The target was a MOFRL family protein from Bacteroidota.

Target sequence: MGYHAHILTAAATGSTETLSSELLRTAMEYNGPLPACLLMGGESTVIVKGTGKGGRNQQFALQAGLKLRQPNITILSGGTDGTDGPTDAAGAMVNMEIMNEAAAMGKNAREALSNNDAYTFFDGTKGLIRTGPTQTNVMDIMLALITDR

Starting minibinder: MSDDDPRDLIKDILKLVFKGLNNGDYVLEKLLKLLEKDDDDDELRKLIKLFLKAFKRDDDDREGRGELILEYIALFLQFLSPDFVDDDEDDKR

Predicted starting complex, target first:
Amino acid sequence: MGYHAHILTAAATGSTETLSSELLRTAMEYNGPLPACLLMGGESTVIVKGTGKGGRNQQFALQAGLKLRQPNITILSGGTDGTDGPTDAAGAMVNMEIMNEAAAMGKNAREALSNNDAYTFFDGTKGLIRTGPTQTNVMDIMLALITDR
Amino acid sequence: MSDDDPRDLIKDILKLVFKGLNNGDYVLEKLLKLLEKDDDDDELRKLIKLFLKAFKRDDDDREGRGELILEYIALFLQFLSPDFVDDDEDDKR
Repeated sequence: MGYHAHILTAAATGSTETLSSELLRTAMEYNGPLPACLLMGGESTVIVKGTGKGGRNQQFALQAGLKLRQPNITILSGGTDGTDGPTDAAGAMVNMEIMNEAAAMGKNAREALSNNDAYTFFDGTKGLIRTGPTQTNVMDIMLALITDR
Repeated sequence: MSDDDPRDLIKDILKLVFKGLNNGDYVLEKLLKLLEKDDDDDELRKLIKLFLKAFKRDDDDREGRGELILEYIALFLQFLSPDFVDDDEDDKR
């Protein structure tokens, strides 16, 4: 199963909302051979206004999840230090199946997003990524997988 | 065996990066065994060179390291697919 990999940038900066929207838009507009992976590296930012539990990578994934319209796209964001915010997760991934899984558990994506509570949204789903902490931090890795269905 | 679920592939990629950051000798040993046993492949040699550049460097060299890590992931995604490397291969995952 060979992925056609495309590096978009290794120096991504900006808000989680801007970067997640750009990655998702690029994935939805992708017209090349499949399966494909779009790769970004860098650091996103999030303005914490809520009292919830999460981090910038989990927020990135949740923002993308709210805008997902195709079942064949999966979005991931994770930190190479294995820790996203004050959580035990490196980040999260999302597709329409994971959004449906969370909804079936009674979770509300927009409430979680506005409260910076993405950890609680993804906890118990297949979207929360736990790798254990590392001793190093190089950057965040953000990617989109695009499959043929 | 690996499967075709994109979620498992993404998690495997992150675990591979994590292991490279924390235990590069272990990952290198596995890659070298693949080179000795399976294939005399120039792509696998390129993957090993990228790994050494990306994961055996000091953390203080963050700007160049990030690009190398992305190149490693990109080549890993292409190389570890049987469809890309052969017409004769069994399903290895």

Every structure, gain, loss and neutral result described here was computed, not measured.

The first mutant, A74I, enlarged an alanine on binder helix 4 that rested against the target's Ile7. The modelled interface was plausibly less stable than that of the starting design, which remained the incumbent, the best design so far. No reliable bound arrangement emerged, so crowding by the branched side chain was only a possible explanation.

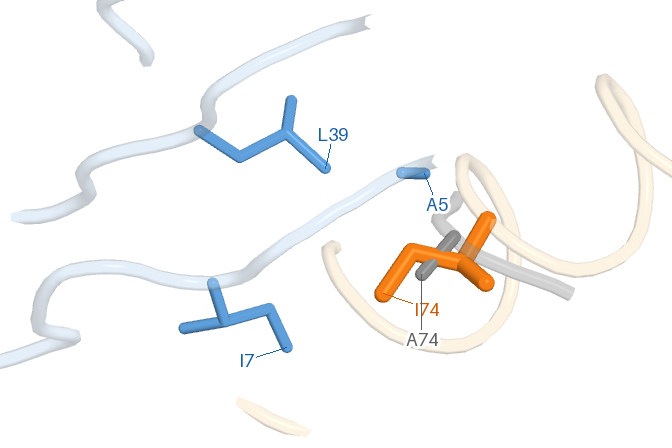
A74I is shown with the old side chain gray, the new one orange, and target residues Ala5, Ile7 and Leu39 blue. Each close-up shows one of several predicted models, with close polar atoms joined by dashes; the text goes by what most predictions agree on, which may be fewer bonds.

D3L replaced a binder loop aspartate that had no steady contact with the target. The prediction marked it as probably neutral. Leucine found no lasting partner either, and a hydrophobic side chain generally adds little unless it is buried.

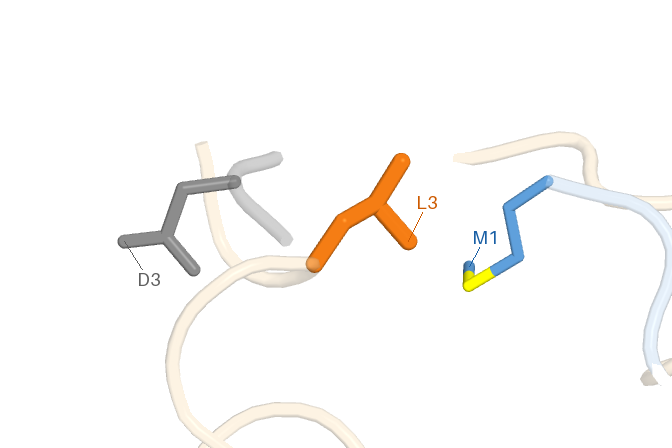
D3L is shown with target Met1.

L77I altered a helix 4 leucine that touched the target's Tyr3 and Cys37 and shared a backbone hydrogen bond with that tyrosine. Binding was expected to be on par with the incumbent's. Isoleucine kept these contacts and reached target Ala5, suggesting that either shape fitted. Like every neutral replacement, it was not carried forward.

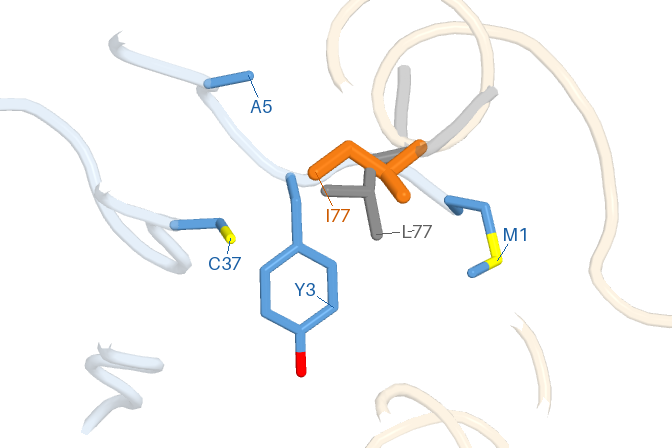
L77I is shown with target Tyr3, Ala5 and Cys37.

D4N removed the charge from another binder loop aspartate without a steady target partner. Under this replacement, predicted binding was unaffected. Asparagine likewise stayed out of the interface.

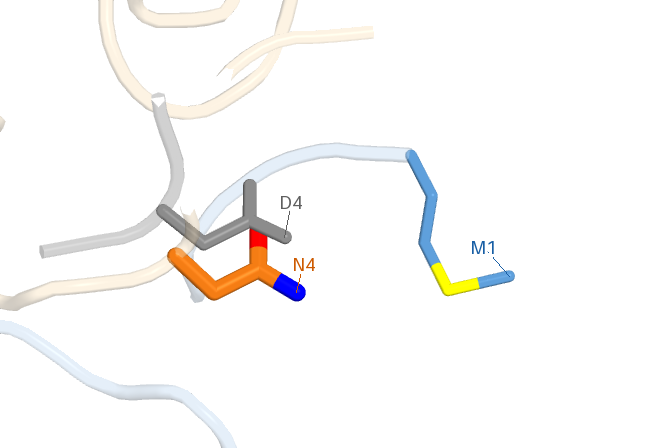
D4N is shown with target Met1.

G66L added a side chain to helix 4, where glycine only grazed the target's Ala10, Val138 and Met139. The modelled interface was plausibly more stable, and this mutant became the incumbent. Leucine settled against target Gly41 and Met139, while binder Arg62 gained a hydrogen bond to the backbone of target Asn137. Leucine probably filled vacant space, and may also have steadied the helix, which glycine tends to loosen.

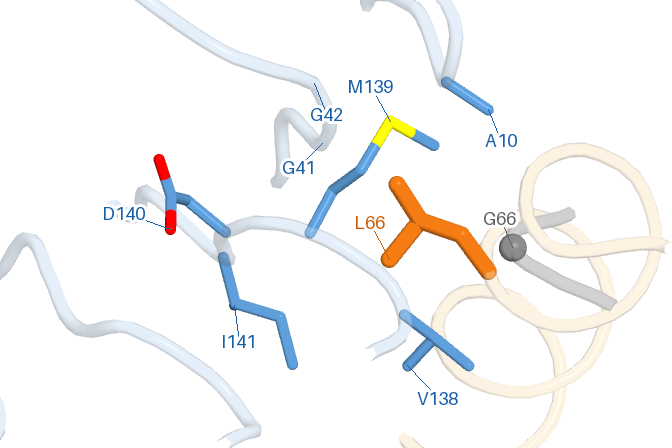
G66L is shown with target Ala10, Gly41, Val138 and Met139.

L14F put an aromatic ring on binder helix 1, where leucine touched the target's Ile129. It was computed to be a probably neutral change. Phenylalanine met target Leu76 and Gly78 instead, apparently trading one patch of packing for another of similar worth.

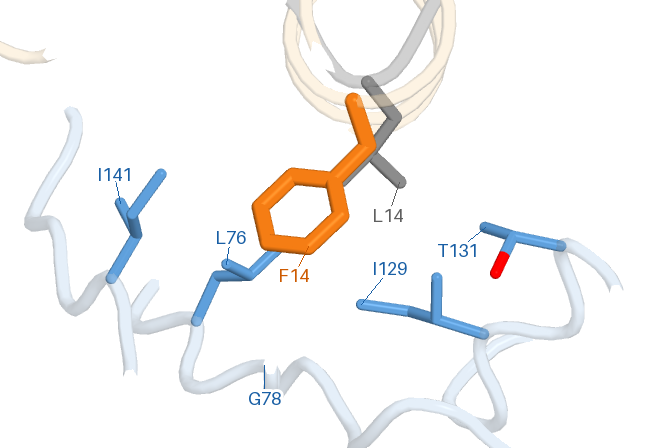
L14F is shown with target Leu76, Gly78 and Ile129.

E63K reversed the charge of a helix 4 glutamate lying against the target's Met139. Expected binding matched the incumbent's. Lysine touched the same methionine, suggesting that this contact used the side chain's carbon stem and was indifferent to its charge.

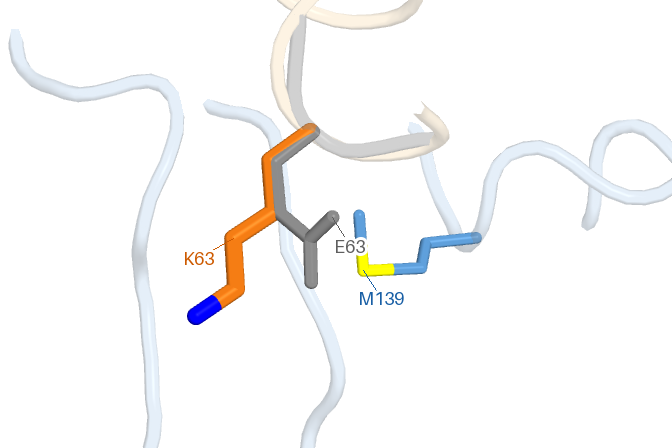
E63K is shown with target Met139.

E67M replaced a helix 4 glutamate that touched the target's Ala10. Predicted binding was essentially unchanged. Methionine kept that contact and extended to target Ile7, while binder Glu63 shifted from target Met139 to Ala11. The extra hydrophobic contact may have been too exposed to matter.

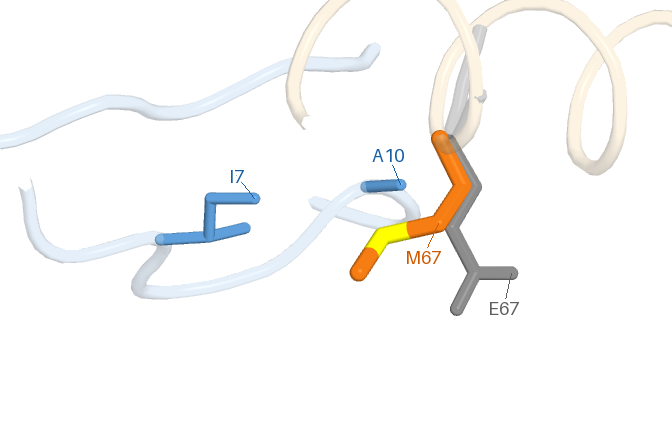
E67M is shown with target Ile7 and Ala10.

L66I exchanged the binder's new leucine, seated against the target's Gly41 and Met139, for its isomer. The modelled interface was plausibly as stable as before. Isoleucine retained only the Gly41 contact, so occupying this space seemed to matter more than the exact shape. Leucine stayed.

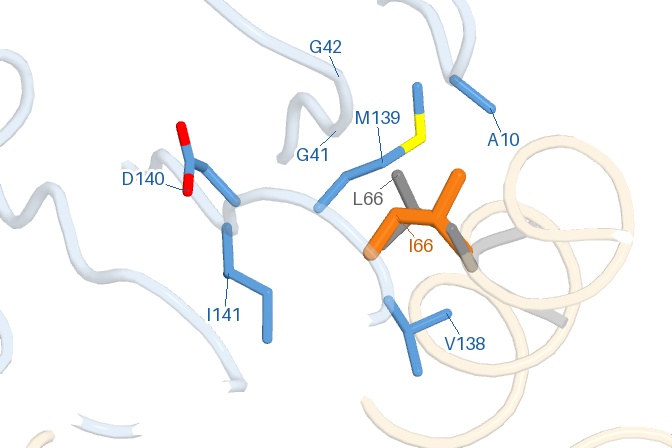
L66I is shown with target Gly41 and Met139.

R7E reversed a charge on helix 1. The arginine touched the target's Met93 and formed a salt bridge with its Glu97, but also lay against its positively charged Lys126. The prediction was for a probably better binder, which became the incumbent. Glutamate kept the Met93 contact, paired with Lys126 and hydrogen-bonded to target Asn95, although Glu97 was now a like-charged neighbour. Since either residue faced both attraction and repulsion, the new hydrogen bond may have tipped the balance.

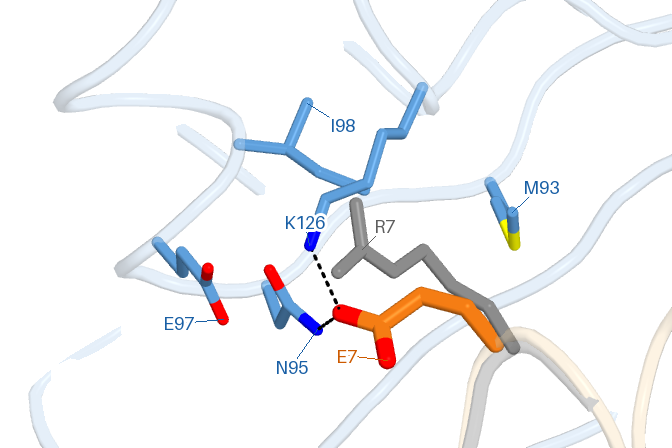
R7E is shown with target Met93, Asn95, Glu97 and Lys126.

R65E+I69R changed two helix 4 residues: Arg65 leaned on the target's Val138, and Ile69 lightly brushed its Val138 and Ile141. Binding was expected to be far weaker than the incumbent's, and the pair was discarded. The binder could not be placed with confidence. Bringing a charged arginine toward hydrophobic surface may have been costly, but neither replacement was tested alone.

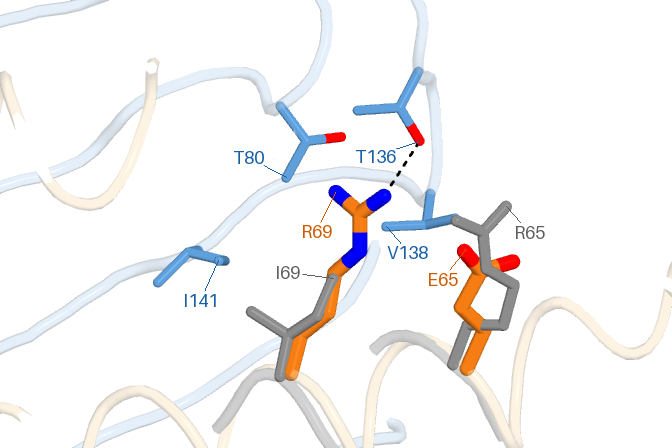
R65E+I69R is shown with target Thr80, Thr136, Val138 and Ile141.

L9N put a polar amide on helix 1, where leucine contacted the target's Tyr3 and Leu145. Under this replacement, predicted binding was worse, and the incumbent stood. Asparagine hydrogen-bonded to Tyr3 but gave up the leucine's packing, and binder Ile10 and Ile13 lost touch with target Met93 and Leu143, respectively. The new bond apparently did not repay those losses.

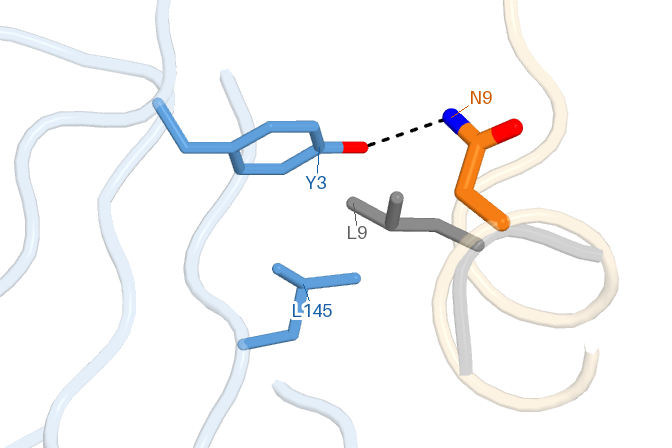
L9N is shown with target Tyr3 and Leu145.

F18Q put an amide farther along helix 1, where phenylalanine lay against the target's Thr80, Gly82, Thr131 and Thr134. The modelled interface was plausibly more stable, making this the incumbent. Glutamine still touched the threonines and added hydrogen bonds to target Thr131 and the backbone of target Gly79. A patch lined with hydroxyl and backbone groups probably suited a polar partner better than a hydrophobic ring.

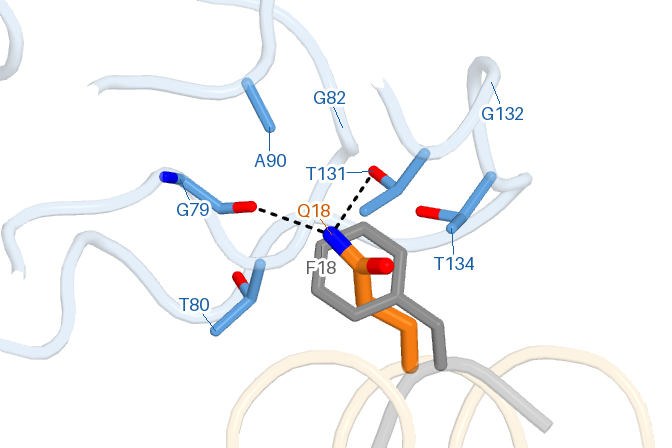
F18Q is shown with target Gly79, Thr80, Thr131 and Thr134.

L14F returned in this new background, where the binder's leucine touched the target's Leu76 and Gly78. The prediction again read as probably neutral, so leucine remained. The ring added contacts with target Gly79, Ala90, Ile129 and Thr131, but binder Gln18 lost its bond to Gly79, and binder Leu21 left target Thr80 and Val138. Gains and losses may have cancelled.

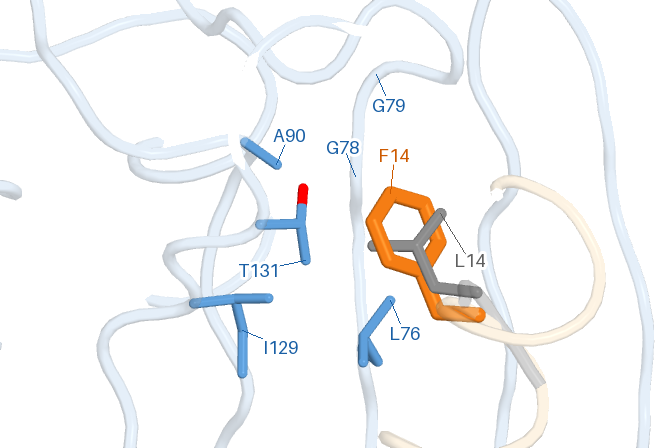
L14F is shown with target Leu76, Gly78, Gly79, Ala90, Ile129 and Thr131.

K11I replaced a helix 1 lysine resting on the target's Met93 and Ile129. Expected binding was level with the incumbent's. Isoleucine touched the same residues, suggesting that lysine's long carbon chain already supplied the useful packing.

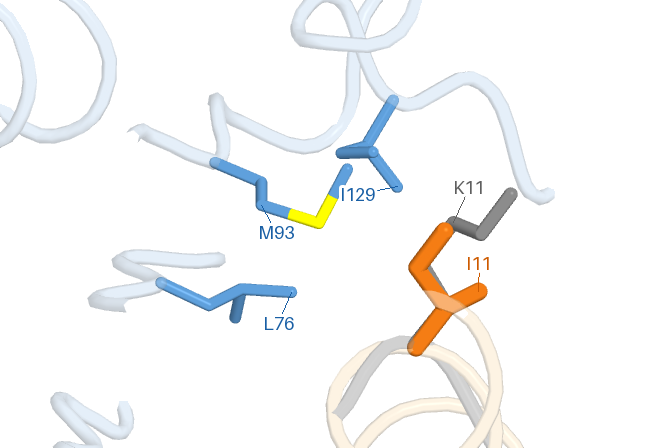
K11I is shown with target Met93 and Ile129.

L9D+L14F replaced two helix 1 leucines, the first touching the target's Tyr3 and Leu145, the second its Leu76 and Gly78. With both replacements, predicted binding was better, and the double mutant became the incumbent. Aspartate both hydrogen-bonded to Tyr3 and lay against it, while phenylalanine extended to target Gly79, Ala90, Thr131 and Ile141. Binder Ile13 picked up target Leu145, though binder Gln18 again lost its Gly79 bond.

Because L14F alone had been neutral in this background, the gain probably required L9D, either by itself or together with the ring. A hydrogen bond to Tyr3 was not a sufficient explanation, since asparagine had made one too. Better preservation of the surrounding packing may have been the difference.

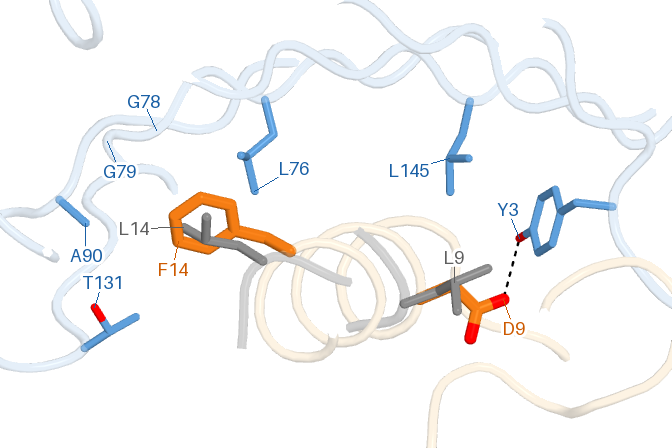
L9D+L14F is shown with target Tyr3, Leu76, Gly78, Ala90 and Leu145.

I10A trimmed a helix 1 isoleucine nestled among the target's Thr74, Ile75, Leu76, Met93, Leu143 and Leu145. The modelled interface was plausibly as stable as before. Alanine kept only Leu76 and Leu145, while binder Phe14 reached target Ile129 and binder Leu70 reached target Ile141. The contacts did not readily explain why losing so much packing was tolerated.

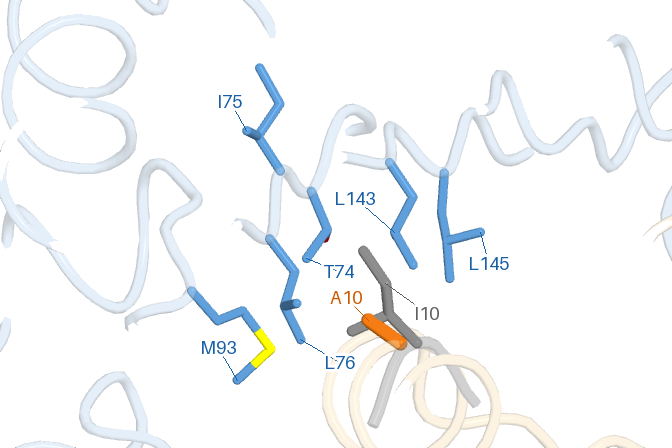
I10A is shown with target Thr74, Leu76, Met93, Leu143 and Leu145.

L21M lengthened a helix 1 side chain that touched the target's Thr136. It registered in the prediction as probably neutral. Methionine added target Val138, but binder Ile69 lost that contact and binder Gln18 lost its hydrogen bond to target Thr131, suggesting an even exchange.

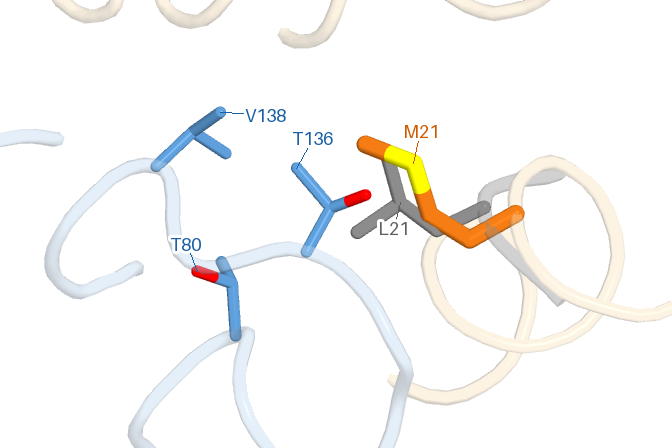
L21M is shown with target Thr80, Thr136 and Val138.

The best design overall carried R7E+L9D+L14F+F18Q+G66L. It was predicted to be a far better binder than the starting design, with a confidently modelled interface.

Final sequence: MSDDDPEDDIKDIFKLVQKGLNNGDYVLEKLLKLLEKDDDDDELRKLIKLFLKAFKRDDDDREGRLELILEYIALFLQFLSPDFVDDDEDDKR

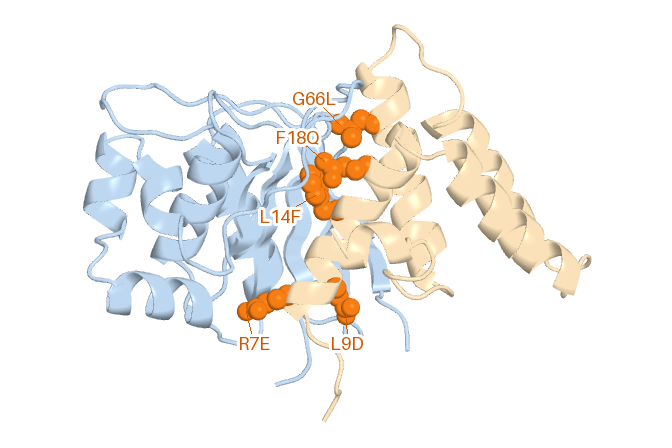
The final complex is shown with the target pale blue, the binder pale orange, and side chains that differ from the start as orange spheres.

The predictions favored a binder that laid helices 1 and 4 across the target's largely hydrophobic strands. Binder Ile10, Ile13, Phe14, Leu66, Leu70, Ile73 and Leu77 supplied much of that packing. Position 66 did best with leucine or isoleucine, whereas position 10 tolerated alanine, and hydrophobic replacements at 3, 11, 21, 67 and 77 brought no evident benefit.

Polar side chains were favored where the target offered partners: glutamate at binder position 7 beside target Asn95 and Lys126, and glutamine at 18 among the target's threonines, although neither of its hydrogen bonds appeared indispensable. Aspartate at 9, against target Tyr3, was favored in company with phenylalanine at 14. The predictions argued against leaving glycine at 66, enlarging binder Ala74 to isoleucine, introducing asparagine alone at 9, and combining glutamate at 65 with arginine at 69.